Fitting a nanobody to the strands of a thioesterase

How does a protein grip a row of beta strands where acidic, basic and greasy side chains lie side by side? This site on the Tol-pal system-associated acyl-CoA thioesterase, from the Terrabacteria group, poses that problem: covering hydrocarbon is favorable, but stripping water from a nearby charge has a cost.

The target sequence is: MRSHSEPVRVEFVDTDAGGRIHHTAALRWAERAEHQLLRGAGWGDLTSFPRRRVAAEFLAPLRFGDEVVVEIRPTALGRTSITYGWRVLREGQVCVEGSITCVHVDDDGRAAPLPDGLRAALEG

The starting binder, a nanobody of 123 residues, is: EVQLVESGGGLVQPGGSLTLSCAASGFTFSDYDMAWYRQAPGKKRELVAYITSDGEPFYMDSVKGRFTISRDNAKNSVYLQMNSLRAEDTAVYYCAKFDLADWDSKDRNLAYWGQGTLVTVSS

Here is the predicted structure of the unmutated complex.
């Protein structure tokens, strides 16, 4: 399976009043990494994949100024869906792990099969 | 066993240049992302540059434009070219390997570290 990784620095906008990351920060990083994964696979239409499920486990704290690596890869390819696993690591320690399930939709918003070119590119 | 051996550190004047090397063994090098970190005395270890298994580089803002990370899969090596060095670049520099290709691992600590090489930027 194709994967994408990139470093991210925790910025002030990513944190809550207690100095730890806001729980939505990890999801935003995972989505950005997903968009880079799709672009690297040659897929430019990011709007045809609404989310069906998002989940995250917060295993260790992250704070302003921490430098992390965000990794994402497909873990399952259905007929119309993609499930991603993603992780956020600080110096190799897994601090957040989670998943995103999205569904490919046509112009009418109906579930549609994954494009063959995209399926092949994600399978690697 | 995974081994990462850094070399190329030394004493250099401000504005100078230095090339660090990291020789890797014990794993299929081309499958893994690599990084350079550094740690100055009394400070946290910080990411400097990151390179994916496909060769895409990333840099922290403090070094962008001055440092270049590269890899040579035939030599199982990752490099850090450091230009326009400043006193604040003085640190021990560490090569790191991330076990990201082993997605199914249950280990929550996915980095291997070299022993480090000292870079001193001083008049």
């Amino acid at each position: 399976m194709r994967s994408h990784s990139e470093p991210v620095r925790v910025e002030f906008v990513d944190t809550d009043a207690g100095g730890r990351i806001h729980h939505t920060a990890a999801l935003r990083w995972a989505e950005r990494a997903e968009h880079q994964l799709l672009r690297g696979a040659g897929w430019g239409d990011l709007t045809s994949f609404p989310r069906r499920r998002v989940a995250a486990e917060f295993l260790a704290p992250l704070r302003f100024g921490d430098e992390v690596v965000v990794e994402i890869r497909p873990t399952a390819l259905g007929r119309t869906s993609i499930t991603y696993g993603w992780r956020v690591l600080r110096e190799g320690q897994v601090c957040v792990e989670g998943s995103i399930t999205c569904v490919h939709v046509d112009d009418d918003g109906r579930a549609a099969p994954l494009p063959d070119g995209l399926r092949a590119a994600l399978e690697g | 066993e995974v081994q990462l051996v850094e070399s190329g550190g030394g004493l250099v004047q401000p504005g100078g240049s230095l090339t660090l090397s990291c020789a890797a063994s014990g794993f299929t090098f081309s499958d893994y992302d690599m990084a350079w970190y550094r740690q100055a005395p009394g400070k946290k270890r910080e990411l400097v540059a990151y390179i994916t298994s496909d060769g895409e580089p990333f840099y922290m803002d403090s070094v962008k434009g001055r440092f270049t990370i590269s890899r040579d899969n035939a030599k199982n090596s990752v490099y850090l070219q450091m230009n326009s060095l400043r006193a604040e670049d003085t640190a021990v520099y560490y090569c790191a390997k991330f076990d990201l290709a082993d997605w199914d691992s249950k280990d929550r600590n996915l980095a291997y570290w070299g022993q480090g090489t000292l870079v001193t930027v001083s008049s």

Every structure and binding outcome here comes from computation rather than experiment. Numbering runs sequentially along each chain and follows no antibody scheme. Each step makes a swap in the parent, the best design so far, whose three variable loops are called CDR1, CDR2 and CDR3.

Problem: I would appreciate your view: does Asp33Thr, in CDR1, make the binder stick better to the target?

Solution: No, it makes predicted binding far worse. Asp33 only grazes the target's Ser5, yet with threonine the binder cannot be placed reliably. The swap removes a charge and adds a branch near the backbone, but so light a contact does not explain the loss.

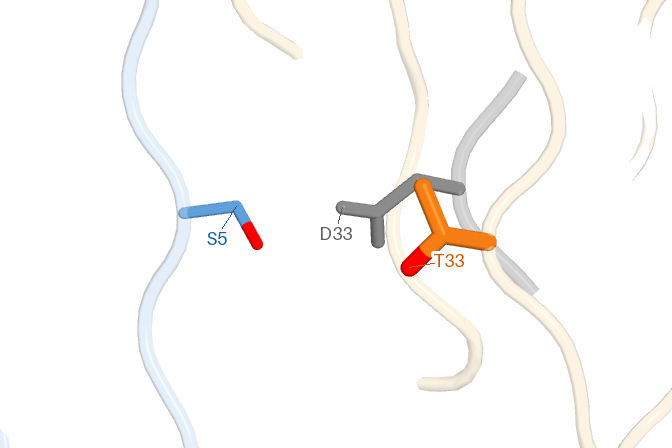
Asp33Thr beside target Ser5, with the old side chain gray, the new one orange and target residues blue. Throughout, dashed lines are the polar contacts of just the one model drawn; the text follows the consensus of the predictions, so the two can differ.

Problem: Does binding survive Trp103Tyr, in CDR3, intact?

Solution: Yes, predicted binding is about the same. Tryptophan lies across the target's Glu71, Arg73, Gly85, Trp86 and Arg87. Tyrosine gives up Glu71 and Trp86 but reaches Thr75, and the backbone of binder Leu100 gains a hydrogen bond to target Arg73. A smaller aromatic ring apparently serves, though with no clear gain the parent keeps tryptophan.

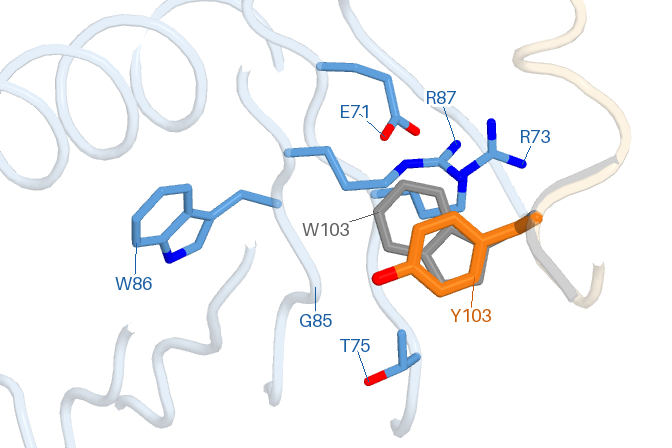
Trp103Tyr with target Glu71, Arg73, Thr75, Gly85, Trp86 and Arg87.

Problem: Might you tell me if Phe58Arg, in CDR2, makes this a weaker binder?

Solution: Yes, a far weaker one in the prediction. Phenylalanine rests against the target's Glu6 and Pro7, whereas the arginine variant has no dependable bound arrangement. Arginine could in principle pair with the glutamate, but it is probably a poor substitute for an aromatic face against proline.

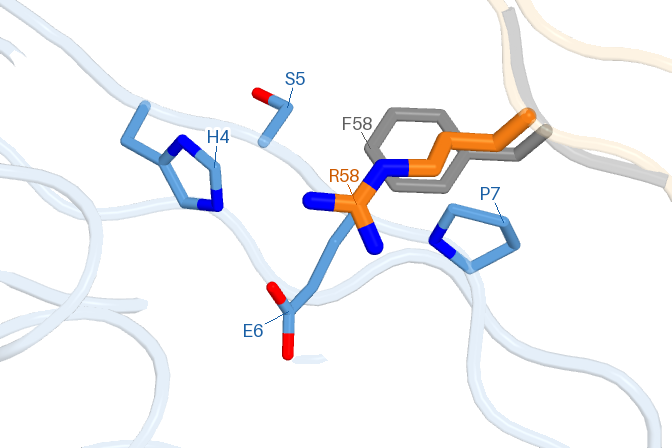
Phe58Arg near target His4, Ser5, Glu6 and Pro7.

Problem: Does Ala101Arg, in CDR3, help the binder hold the target?

Solution: Yes, it improves predicted binding, and this variant becomes the parent. Alanine hardly reaches the target's Arg73, but after the swap the backbones of binder residues 100 and 101 both hydrogen-bond to it. Since these bonds use the main chain, the new arginine may act indirectly, by changing how the loop sits.

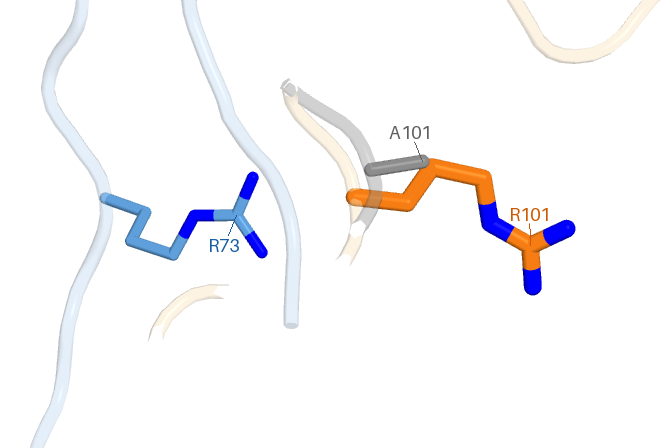
Ala101Arg beside target Arg73.

Problem: Does binding come through Ala111Leu, in CDR3, unharmed?

Solution: No, it is predicted to weaken sharply. Alanine brushes the target loop at Glu91 and Gly92, and with leucine no trustworthy complex emerges. A light contact need not mean spare room, and the larger side chain may simply not fit.

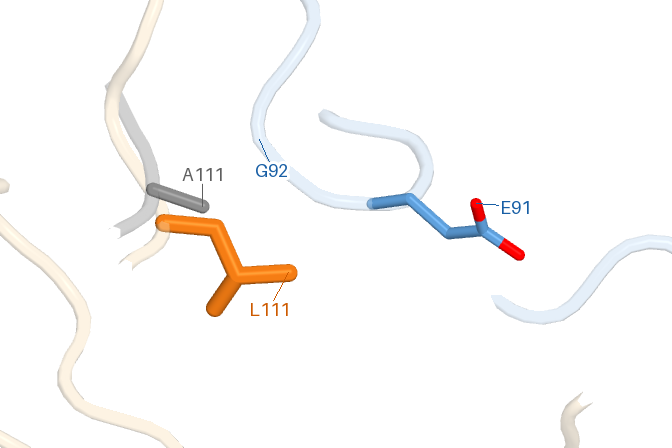
Ala111Leu next to target Glu91 and Gly92.

Problem: I wonder, does Phe58Leu, in CDR2, give a weaker binder?

Solution: Yes, it is computed to be much weaker. Leucine keeps the contact with target Pro7 but loses Glu6, and a new hydrogen bond from binder Asp33 to target Ser5 does not compensate. Greasiness alone seems insufficient to replace the broad, flat ring.

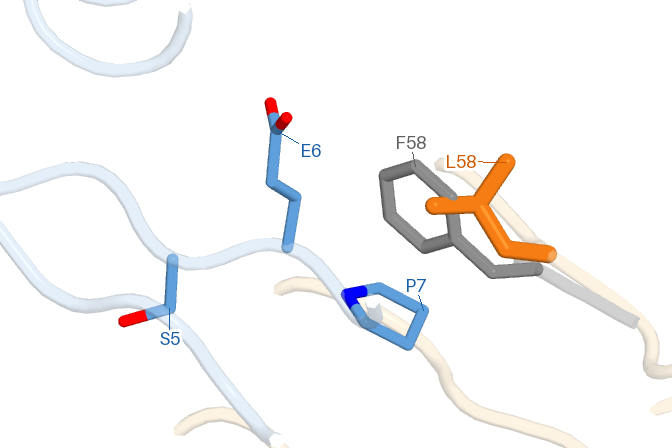
Phe58Leu with target Ser5, Glu6 and Pro7.

Problem: In your view, does Asp33Asn, in CDR1, make the binder stick better?

Solution: No, modelled binding is far worse. Asparagine turns a faint contact with target Ser5 into a hydrogen bond. Binder Tyr50 also bonds to that serine, and the backbone of binder Trp103 to target Arg87. These gains leave the result unexplained. Both asparagine and threonine remove a negative charge, which may matter here.

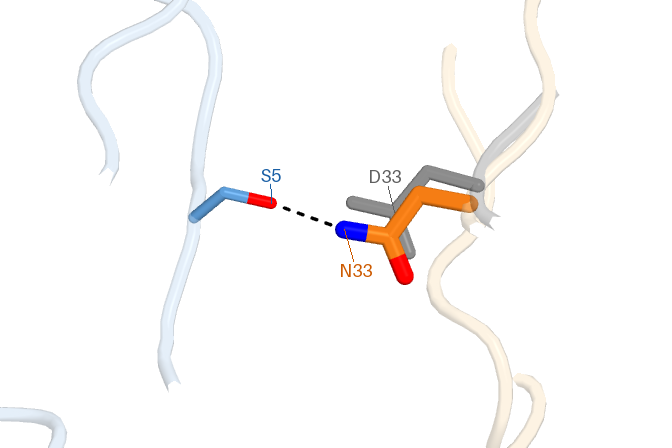
Asp33Asn beside target Ser5.

Problem: Does binding survive Ala111His, in CDR3, intact?

Solution: No, predicted binding falls steeply. Alanine's glancing contact with target Glu91 and Gly92 gives way to a complex too uncertain to interpret. Histidine and leucine differ chemically but are both much larger than alanine, so size is the likely trouble.

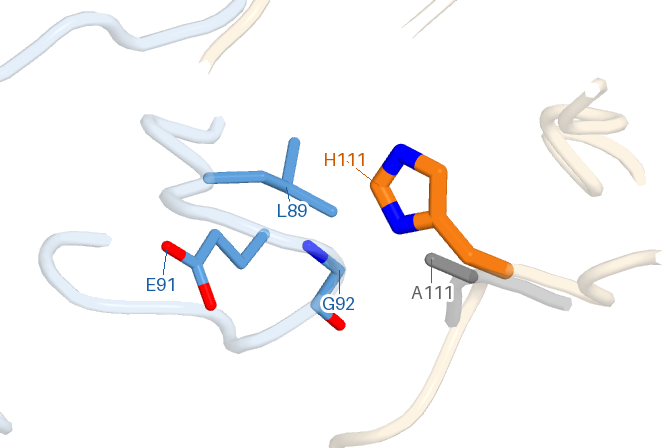
Ala111His near target Leu89, Glu91 and Gly92.

Problem: Could you tell me whether Leu110Pro, in CDR3, weakens the binder?

Solution: Yes, it is expected to be far weaker. Leucine nestles against the target's Leu89 and Val94 and shares a main-chain hydrogen bond with Gly92, while the proline variant finds no convincing placement. Proline has less reach, lacks an amide hydrogen and restricts the backbone, so it could disturb both interactions.

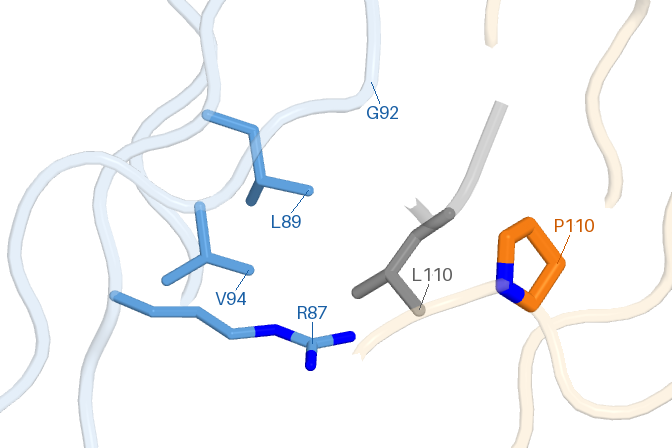
Leu110Pro with target Arg87, Leu89, Gly92 and Val94.

Problem: Does Leu100Asn, in CDR3, tighten the binder's grip?

Solution: No, it makes computed binding much worse. Leucine lies against target Glu71 and Leu89, with its backbone bonded to Arg73, whereas asparagine only skims Ser5, Glu71 and Arg87. Binder Arg101 also loses its bond to target Arg73, and binder Trp103 its contact with target Thr75. The hydrophobic side chain appears to seat this whole stretch of loop.

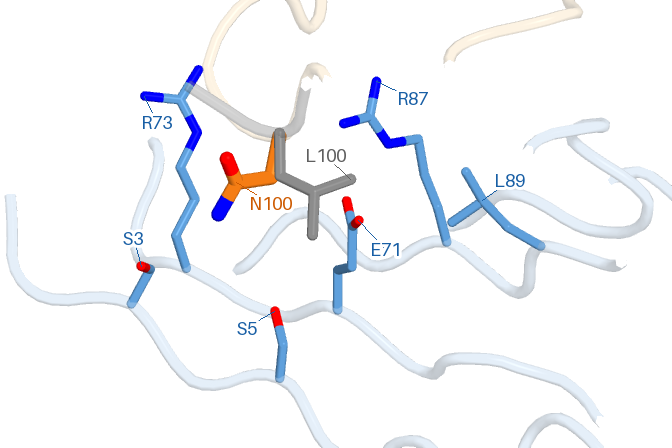
Leu100Asn among target Ser5, Glu71, Arg73, Arg87 and Leu89.

Problem: Does binding withstand Tyr50Gln, in CDR2?

Solution: No, it weakens greatly in the prediction. Tyrosine covers the target's Pro7 and Val69, and glutamine trades that for a hydrogen bond to Ser5. Binder Asp33 and the Trp103 backbone gain bonds to target Ser5 and Arg87 respectively, while binder Arg101 loses its bond to target Arg73. The polar additions seem a poor exchange for covering a nonpolar patch.

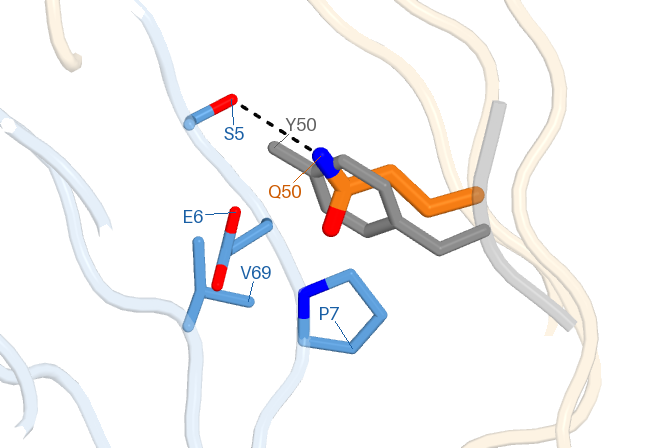
Tyr50Gln with target Ser5, Glu6, Pro7 and Val69.

Problem: Would you say Phe58Thr, in CDR2, makes a weaker binder?

Solution: Yes, a weaker one by prediction. Threonine touches target Pro7 but loses Glu6, and binder Met60 loses contact with target Glu67. All three replacements fall short, suggesting a preference for the ring, although the contacts do not explain why threonine costs less than leucine.

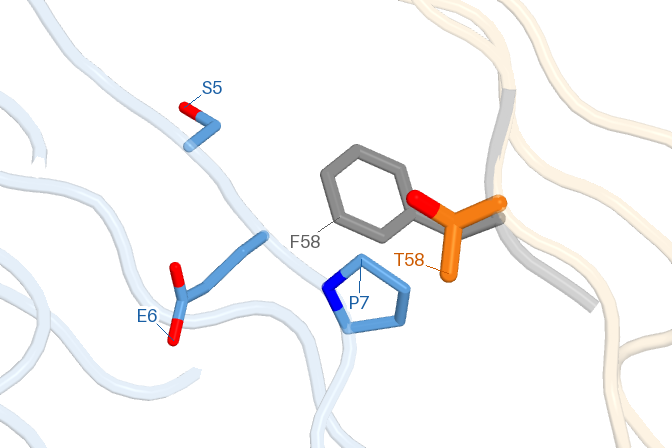
Phe58Thr near target Ser5, Glu6 and Pro7.

Problem: What is your view of Arg108Tyr, in CDR3: does the binder stick better?

Solution: No, predicted binding is worse. Both residues touch target Leu59 and share a main-chain hydrogen bond with Val94. Tyrosine adds close contact with Val94 and Glu97, but replaces the salt bridge to Glu97 with a hydrogen bond, and binder Phe98 loses contact with target Val69. The charge pair is probably worth more than the added surface.

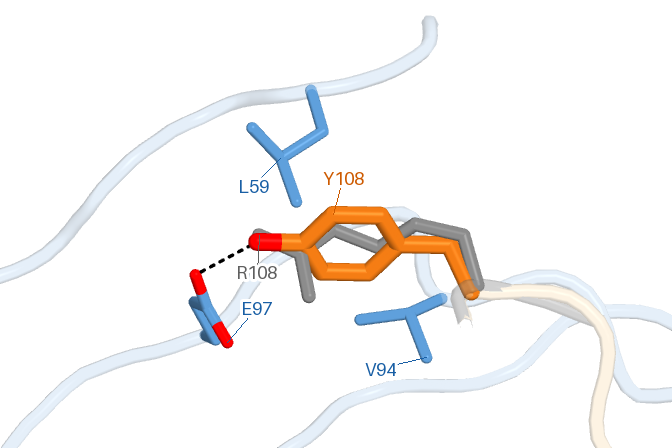
Arg108Tyr with target Leu59, Val94 and Glu97.

Problem: Does binding survive Phe98Tyr, in CDR3, intact?

Solution: Yes, and it is predicted to improve, so this variant becomes the parent. The ring still meets target Val69 and Gly92, and the added hydroxyl hydrogen-bonds to the Gly92 backbone. Binder Asp33 also gains a bond to target Ser5, and binder Tyr37 settles against target Glu91. The benefit plausibly comes from adding a polar link while preserving the ring's contacts.

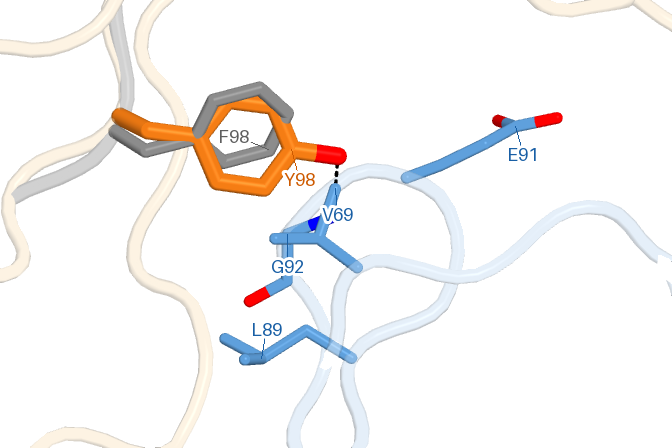
Phe98Tyr among target Val69, Leu89, Glu91 and Gly92.

Problem: Might you tell me if Thr52Glu, in CDR2, weakens the binder?

Solution: Yes, it is modelled as far weaker. Threonine lightly touches target Ser5, while glutamate hydrogen-bonds to target His4, and binder Tyr50 gains contact with Ser5. The contacts do not account for the drop, though placing another negative charge near a site rich in glutamates could be costly.

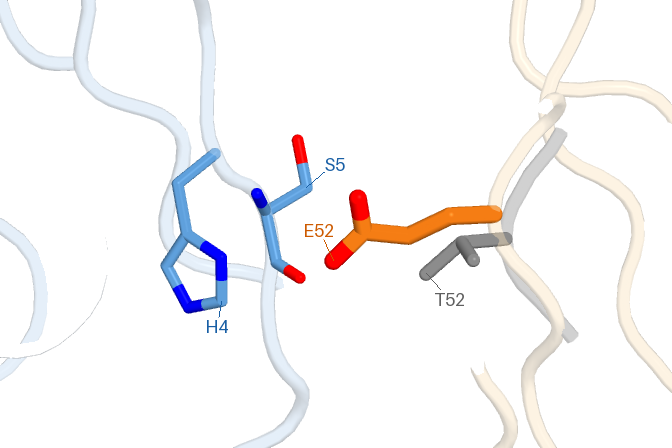
Thr52Glu beside target His4 and Ser5.

Problem: Does Leu110Thr, in CDR3, make the binder stick better?

Solution: No, expected binding is far worse. Where leucine meets target Leu89 and Val94 and bonds to the Gly92 backbone, threonine yields no reliable model of the complex. Unlike proline it keeps the amide hydrogen, so the lost hydrophobic reach is the likelier common cause.

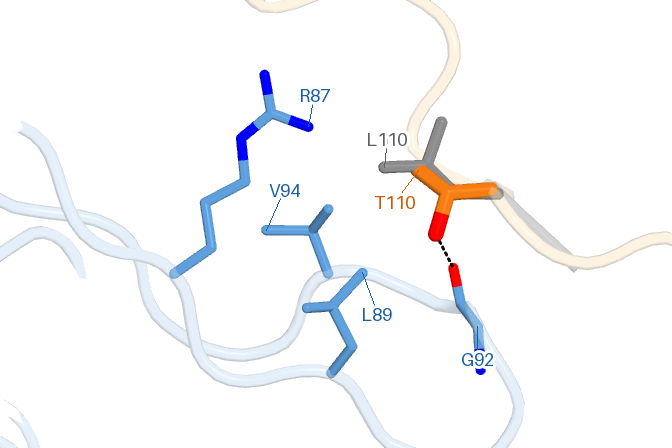
Leu110Thr with target Arg87, Leu89, Gly92 and Val94.

The best design overall is Ala101Arg+Phe98Tyr. It is predicted to bind far better than the start, with moderate confidence in the modelled interface.

Its sequence is: EVQLVESGGGLVQPGGSLTLSCAASGFTFSDYDMAWYRQAPGKKRELVAYITSDGEPFYMDSVKGRFTISRDNAKNSVYLQMNSLRAEDTAVYYCAKYDLRDWDSKDRNLAYWGQGTLVTVSS

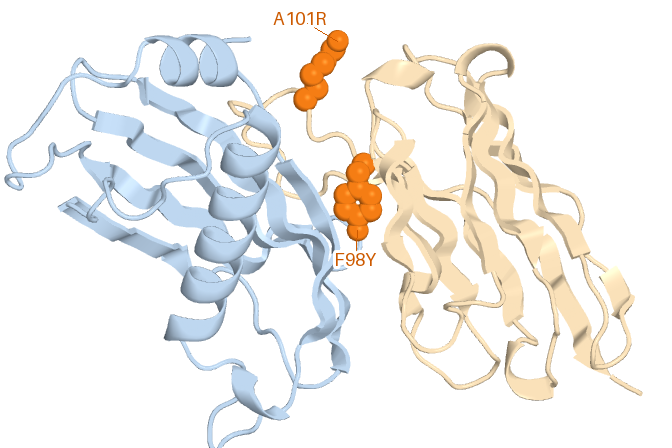
The final complex, with the target pale blue, the binder pale orange and the side chains of Ala101Arg+Phe98Tyr as orange spheres.

What does this target want? The predictions favor aromatic and hydrophobic cover across its strands: binder Tyr50 and Phe58 around target Pro7, binder Leu100 and Leu110 around target Leu89, and either tryptophan or tyrosine at binder position 103. The binder's framework also takes part, with Leu47 and Met60 against target Pro7 and Arg45 paired with target Glu91, though no step tests these.

Among polar features, the predictions favor binder Arg108 opposite target Glu97, binder Tyr98 bonded to the backbone of target Gly92, and binder Arg101, with which the loop's backbone engages target Arg73. They also favor keeping the binder's Asp33, Thr52 and small Ala111, however modest their contacts look. They disfavor bulk at position 111, glutamate at 52, loss of charge at 33 or 108, and giving up a well-seated ring or leucine, even when new hydrogen bonds appear in return.